Engineer: The starting design is a 65-residue minibinder: NMEEGIEEIAELIREVGKDDPERAREAYRYLEEIRRKGEMNPRKANFLLSALRILLDRFEERRQQ

Its target is a cyclic diguanosine monophosphate-binding protein from Anaerobiospirillum: MERRKYSRISLDLPGVLESEVQRKNYIVHVRDVSLKGAFVELANFEEDPHIFSGQRYTLVIQLQATTKIVMKMTCRHVSGKSLGLECNHVDPESISHLKRLVEMNIGRSDVLNRELNVLIKAQS

A model of the two together, with the target as the first chain:
Amino acid sequence: MERRKYSRISLDLPGVLESEVQRKNYIVHVRDVSLKGAFVELANFEEDPHIFSGQRYTLVIQLQATTKIVMKMTCRHVSGKSLGLECNHVDPESISHLKRLVEMNIGRSDVLNRELNVLIKAQS
Amino acid sequence: NMEEGIEEIAELIREVGKDDPERAREAYRYLEEIRRKGEMNPRKANFLLSALRILLDRFEERRQQ
Repeated sequence: MERRKYSRISLDLPGVLESEVQRKNYIVHVRDVSLKGAFVELANFEEDPHIFSGQRYTLVIQLQATTKIVMKMTCRHVSGKSLGLECNHVDPESISHLKRLVEMNIGRSDVLNRELNVLIKAQS
Repeated sequence: NMEEGIEEIAELIREVGKDDPERAREAYRYLEEIRRKGEMNPRKANFLLSALRILLDRFEERRQQ
């Protein structure tokens, strides 16, 4: 349906999707990440995937024992146990970690800089 | 076999998502034991342990606020 507009990185990183409203946490595989969002897969599938659509979450991605990326997200797409998340805000401490992660995986700093500028503008 | 244990661990993690730090610690210890005994694919065990560590750290952060 949607054509892809953003650089994508094929990954398998551990993550947790936190719901502030529901007081629930979901273990996810982070399959794709960009400066504008993420595609994640629930490690254990819940019965009604529609409960995720339109909801706000905090995505926490583990990079190393002491290094995490924290992103505020809105779920825009649901397909089975897979969720397409739009990034609303990146925790300031996480910005450099996110930039480095994407650079390591796409190898193109010029593309990343353009995408980062869009993300920062959207946060304003 | 070991691949099927992922589903059991995922179910435990979903239960601890109800803000129960003690169950998250129990799940972490259980999974560490499974990894140490070689009863789960190491890559999958490390994935789940990393996710549980995220949960534990986030619970601790919430407590301090």

How does the binder sit?

Analyst: All structures here, and all verdicts on whether binding rises, falls or holds, are computed rather than measured. The binder lays helix 3 across the target's strands. Its F47 rests against target L13, P14, I27 and H29, and its I54 against target G15, V16, V60 and Q62. Binder R58 and R62 form salt bridges with target E18. From helix 1, I13 meets target I27, while D19 in the following loop pairs with target R23.

Engineer: What happens with R14E in helix 1 and R62Y in helix 3?

Analyst: The modelled interface deteriorates sharply. Position 14 only grazes the target with either charge, while tyrosine at 62 gives up the salt bridge to target E18. That loss may contribute, but this round cannot separate the substitutions.

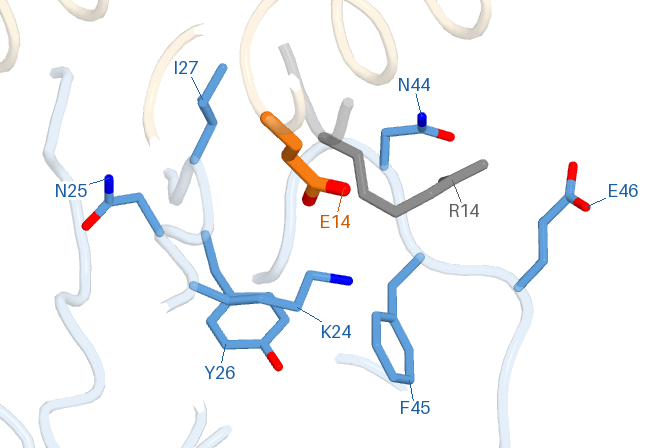
Binder R14E is shown near target N25, I27 and E46, with the old side chain gray, the new one orange and target residues blue. Dashes in these pictures mark polar contacts in a single prediction; the text goes by what most predictions agree on, which may be fewer bonds.

Engineer: And E11R, in helix 1?

Analyst: It improves the modelled interface and enters the working design. Neither side chain has a lasting contact with the target, so contacts do not explain why reversing this charge helps.

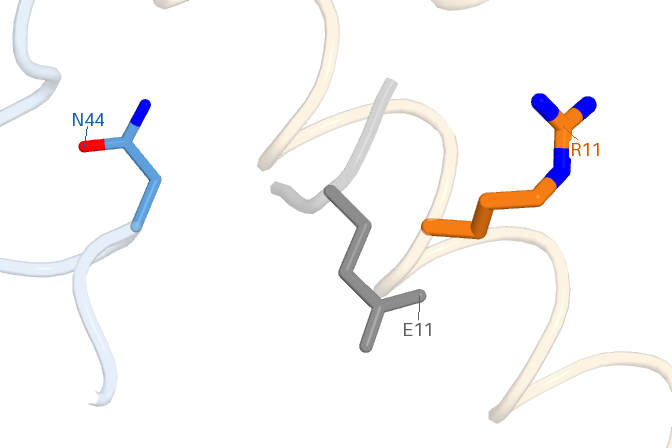
Binder E11R is shown with target N44.

Engineer: What about V16I in the loop with R58Y in helix 3?

Analyst: There is a large deterioration, and the binder can no longer be placed reliably. Its V16 only brushes the target, whereas its R58 lies against target V60 and pairs with E18. Losing that positive charge is the likelier cause, though unproven.

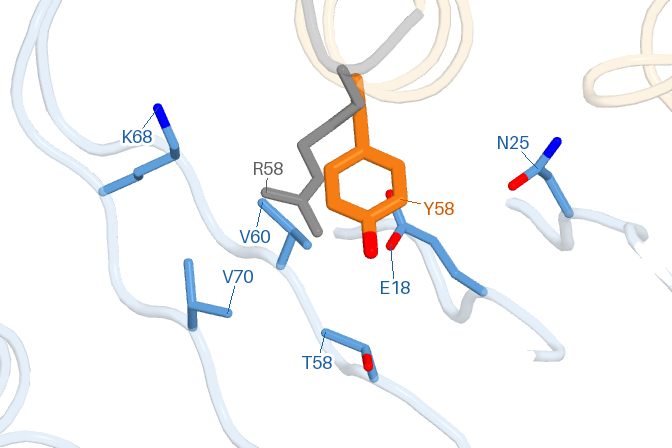
Binder R58Y, with the variant laid onto the earlier design's pose, is shown near target E18, V60 and K68.

Engineer: How do F47I and R58K, both in helix 3, fare?

Analyst: The modelled interface deteriorates greatly. Lysine keeps the salt bridge to target E18 but leaves V60. Isoleucine retains target P14, I27 and H29, trading L13 and V28 for F45. The binder also shifts, gaining a salt bridge from its R43 to target D12 and losing the one from its D19 to target R23. Conserving charge and hydrophobicity is apparently not enough.

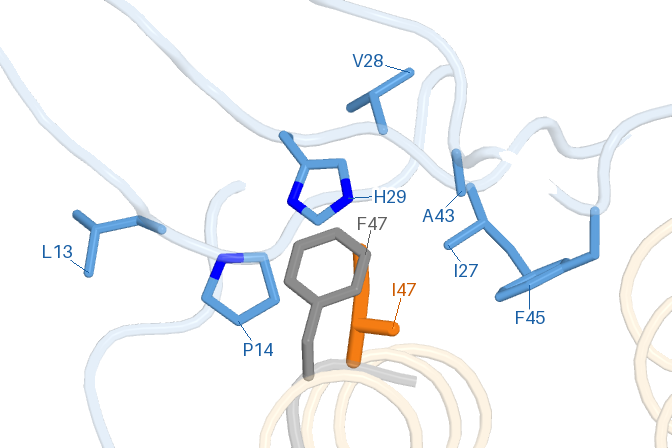
Binder F47I is shown among target P14, I27, H29 and F45.

Engineer: What does I13Y do in helix 1?

Analyst: It makes the modelled interface deteriorate. Isoleucine touches target I27 and N44, with a backbone hydrogen bond to the latter; tyrosine keeps only I27. The larger ring probably fits this spot less well.

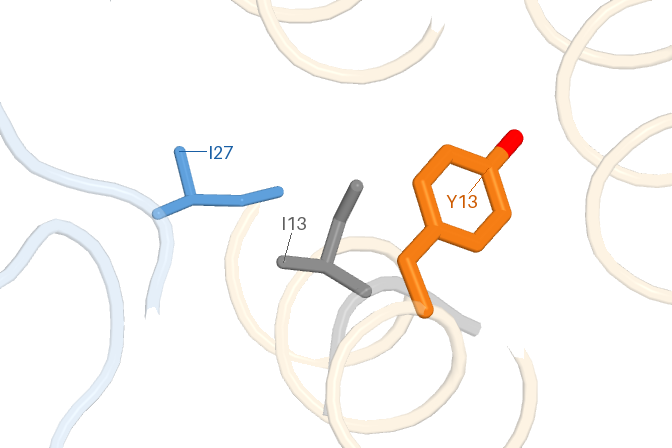
Binder I13Y is shown beside target I27, with the old binder laid onto the new pose.

Engineer: And F47Q with A51V, in helix 3?

Analyst: The modelled interface deteriorates severely, leaving no trustworthy pose. In the working design, F47 covers target L13, P14, I27, V28 and H29, and binder A51 sits against that same I27. Polar glutamine may suit this largely nonpolar patch poorly, or valine may crowd it.

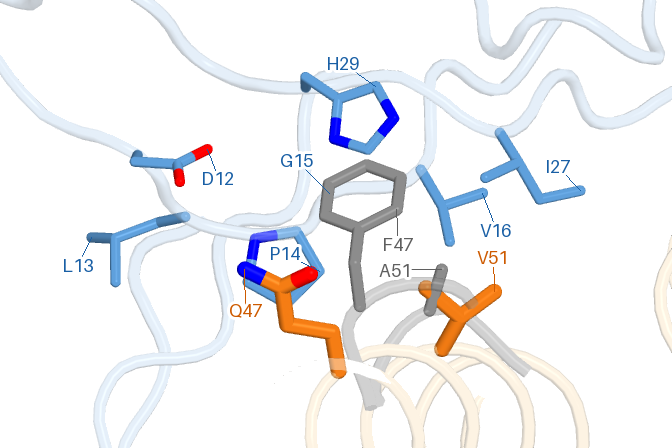
Binder F47Q and A51V are shown with target P14, I27 and H29.

Engineer: What comes of I13Q in helix 1 with D19H in the loop?

Analyst: The modelled interface deteriorates. Glutamine, like tyrosine, keeps target I27 but loses N44. Histidine preserves a hydrogen bond to target N25 but lacks the negative charge to pair with R23. Either loss could matter.

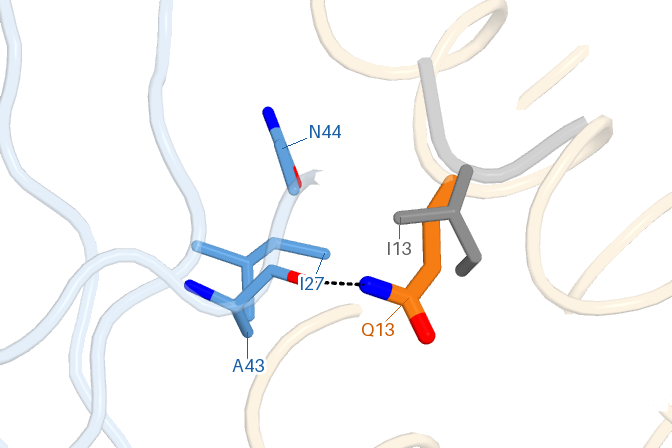
Binder I13Q is shown near target I27, A43 and N44.

Engineer: How about F47L and L55I in helix 3?

Analyst: The modelled interface holds about level, so neither is kept. Leucine at 47 covers target P14, I27, H29 and F45, while isoleucine at 55 retains target N25 and loses target V16. The binder shifts: its I13 backbone now bonds to target N25 in place of its G17, and its D19 salt bridge breaks. An aromatic ring at 47 seems dispensable.

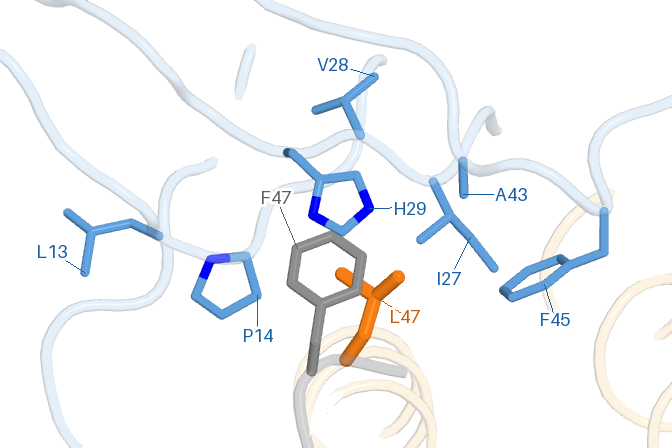
Binder F47L is shown among target P14, I27, H29 and F45.

Engineer: What follows from I54M and E61K, on the same helix?

Analyst: A steep deterioration of the modelled interface, with no dependable placement. Binder I54 normally nestles among target G15, V16, V60 and Q62, and binder E61 pairs with target K68. Flexible methionine may fill that hollow less snugly, and lysine would face a like charge, but both explanations are inferences.

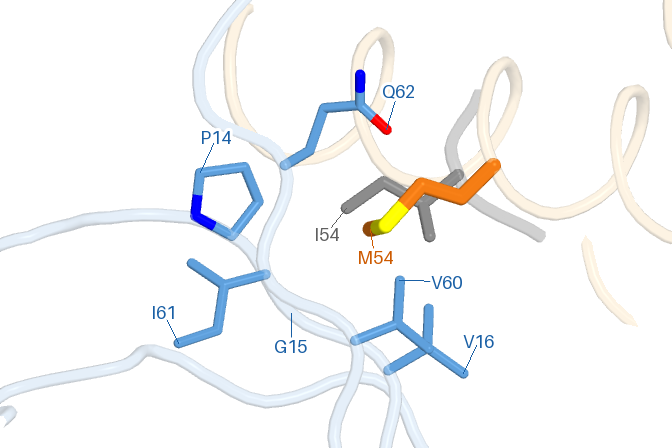
Binder I54M is shown with target G15, V16, V60 and Q62.

Engineer: And F47L with F59M, also in helix 3?

Analyst: The modelled interface is essentially unchanged, and the working design stays. Leucine makes the same contacts as in its previous round, again with a shifted pose. Binder F59 only skims target N25, so little seems lost when methionine makes no stable contact.

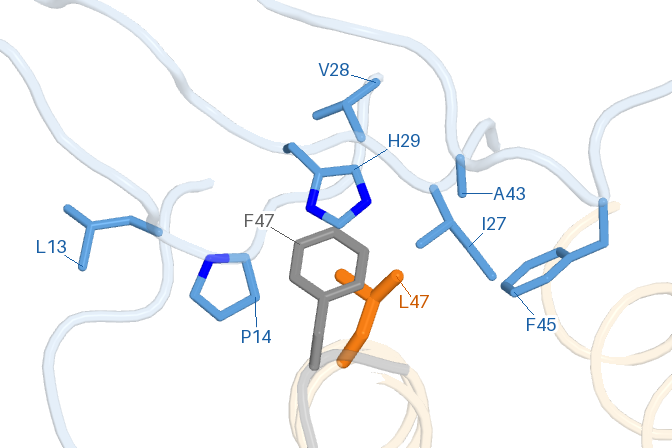
Binder F47L is shown near target L13, P14, I27 and H29.

Engineer: What does R62S do, near the end of helix 3?

Analyst: The modelled interface deteriorates. Short, neutral serine cannot keep the salt bridge to target E18, and binder I13 also stops resting on target N44. This single substitution suggests that the charge pair is useful in this pose.

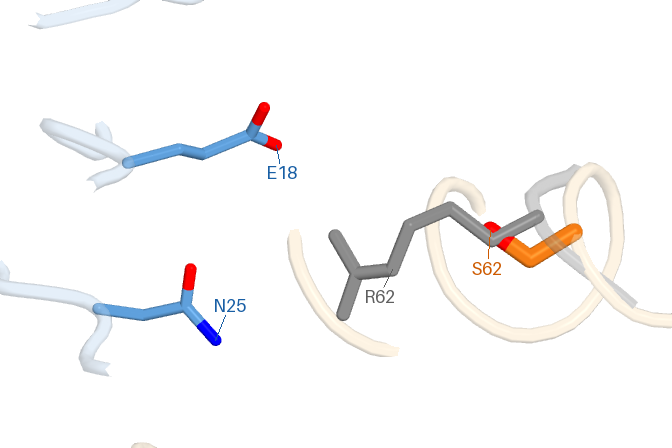
Binder R62S is shown with target E18 and N25.

Engineer: What about R14E together with F47L?

Analyst: The modelled interface improves, and both join the working design. Position 14 surrenders a salt bridge to target E46, but now lies against target N25 and I27, bonding backbone to backbone with N25. Leucine keeps target P14, I27 and H29. As the binder shifts, its I13 backbone bonds to target N25 and its V16 meets target R23 and K24, while its G17 hydrogen bond, its D19 salt bridge and its I13 packing against target N44 disappear. Closer contact along this strand plausibly outweighs those losses. Neither substitution brings a gain with its earlier partners, so the credit stays with the pair.

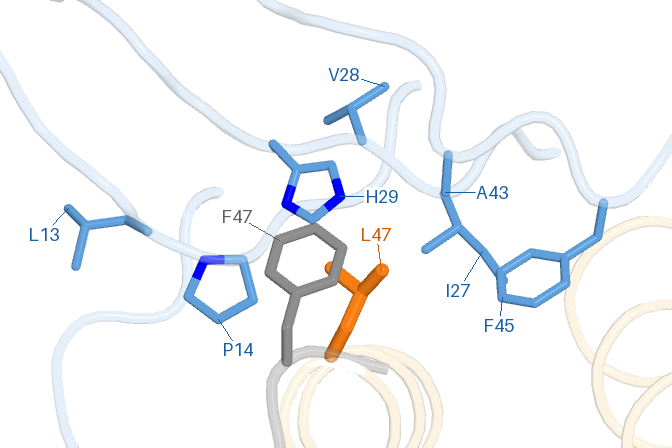
Binder F47L is shown beside target P14, I27, V28 and H29.

Engineer: How do E15N in the loop and D57S in helix 3 fare?

Analyst: They leave the modelled interface about where it is and are not adopted. Position 15 goes from grazing target R23 to hydrogen bonding with K24. Serine at 57 replaces a salt bridge to target K68 with a hydrogen bond and close packing. These changes may be small or may cancel.

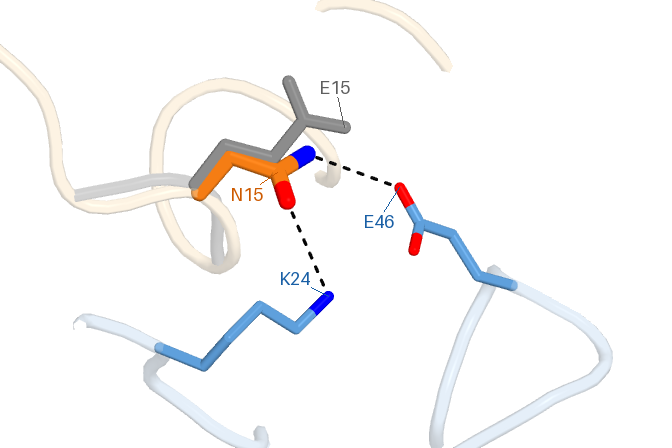
Binder E15N is shown with target K24 and E46.

Engineer: And A10T in helix 1 with D57S?

Analyst: This pair improves the modelled interface and is carried forward. Threonine leaves alanine's contact with target F45 and only brushes I27 and N44. Serine again engages target K68, and binder R58 regains contact with target V60. Since D57S also appears in a neutral round, threonine or the combination may matter, but the contacts do not settle why.

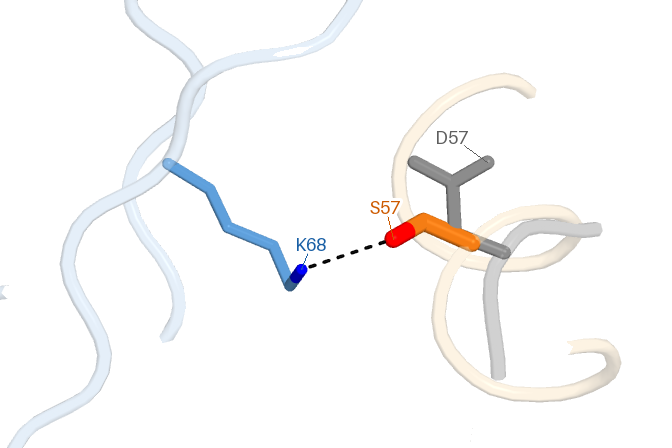
Binder D57S is shown beside target K68.

Engineer: What does R58Y do alone?

Analyst: The modelled interface deteriorates sharply. Tyrosine touches and hydrogen bonds to target E18, but the salt bridge and the contact with target V60 vanish. Elsewhere, binder S50 loses target Q62, binder I54 loses target G15, and binder V16 loses its backbone bond to target R23. Arginine seems valuable for combining charge with reach.

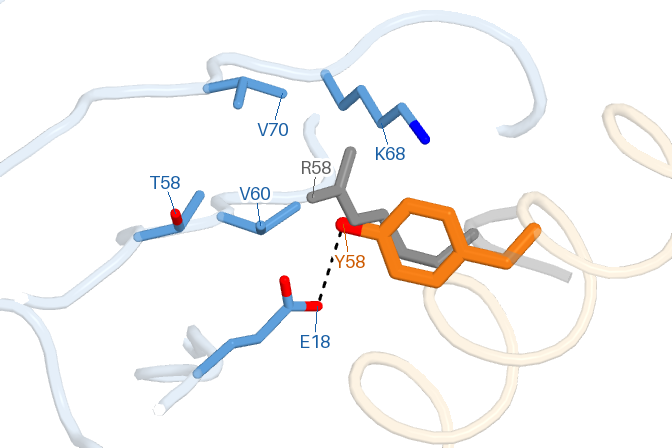
Binder R58Y is shown among target E18, T58, V60 and K68.

Engineer: What about I13V in helix 1 and L47H in helix 3?

Analyst: Together they cause a large deterioration of the modelled interface. Valine preserves isoleucine's contacts. Histidine gains a hydrogen bond to the backbone of target V28 but leaves I27, while binder S57 loses target K68 and binder V16 its backbone bond. A polar ring at 47 is the likelier problem, although it is not tested alone.

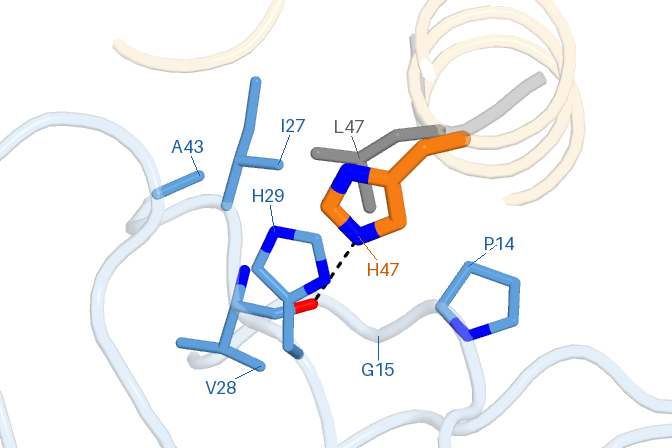
Binder L47H is shown with target P14, I27, V28 and H29.

Engineer: And G17A in the loop with Q64R in helix 3?

Analyst: The modelled interface deteriorates. Position 64 has no stable contact either way. Alanine loses glycine's light touch on target R23, and neighbouring binder V16 loses its backbone bond to that residue, though it gains contact with target N25. The loop may need glycine's conformational freedom.

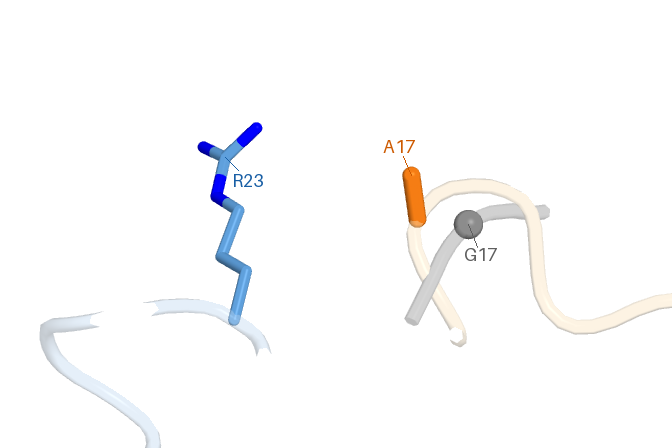
Binder G17A is shown near target R23.

Engineer: How about G17P, with R63A in helix 3?

Analyst: Here too the modelled interface deteriorates. Neither residue at 63 engages the target. With proline at 17, binder V16 loses its backbone bond to target R23 and its packing against R23 and K24. Proline restricts the backbone, which fits the same inference about glycine.

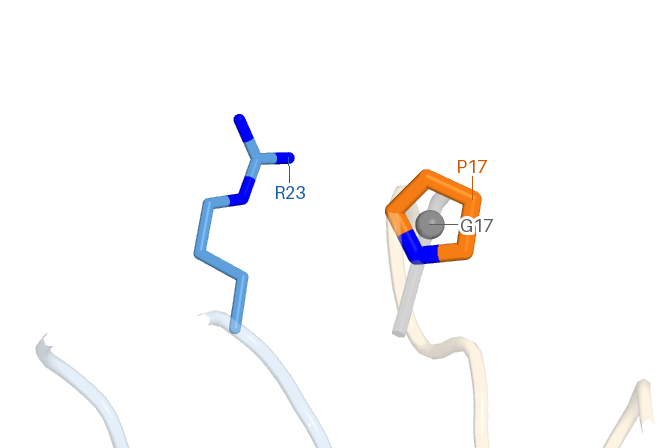
Binder G17P is shown near target R23.

Engineer: Which design is best overall?

Analyst: The one carrying A10T, E11R, R14E, F47L and D57S, whose modelled interface is confidently placed and greatly improved over the start: NMEEGIEEITRLIEEVGKDDPERAREAYRYLEEIRRKGEMNPRKANLLLSALRILLSRFEERRQQ

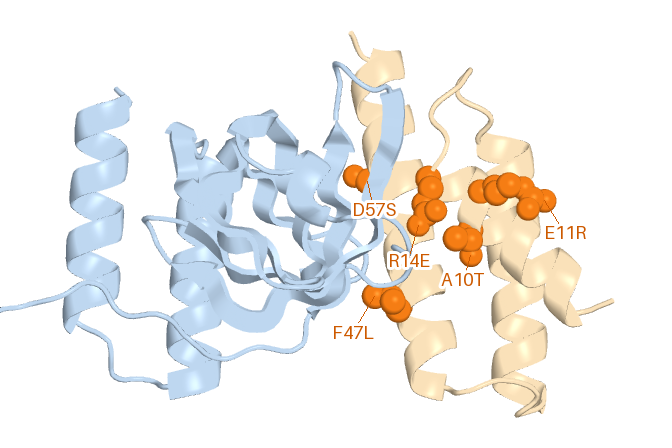
The final complex is shown with the target pale blue, the binder pale orange and side chains that differ from the start as orange spheres.

Engineer: What does this target want from a binder?

Analyst: The predictions favor a nonpolar centre on helix 3: leucine at 47 over target P14, I27 and H29, small alanine at 51 beside target I27, and isoleucine at 54 against target V16 and V60. Phenylalanine also serves at 47. Around that centre they favor complementary polar groups, most clearly arginine at 58 for target E18. Binder S57 and E61 both meet target K68, and binder R43 pairs with target D12, despite the like charge of target R31 nearby.

They also favor backbone hydrogen bonds from binder I13, E14 and V16 to the strand bearing target R23 and N25, with glycine kept at binder position 17. On the binder, they disfavor tyrosine at 13 or 58 and serine at 62. Paired substitutions add less certain warnings against polar residues at 47, methionine at 54 and a positive charge at 61.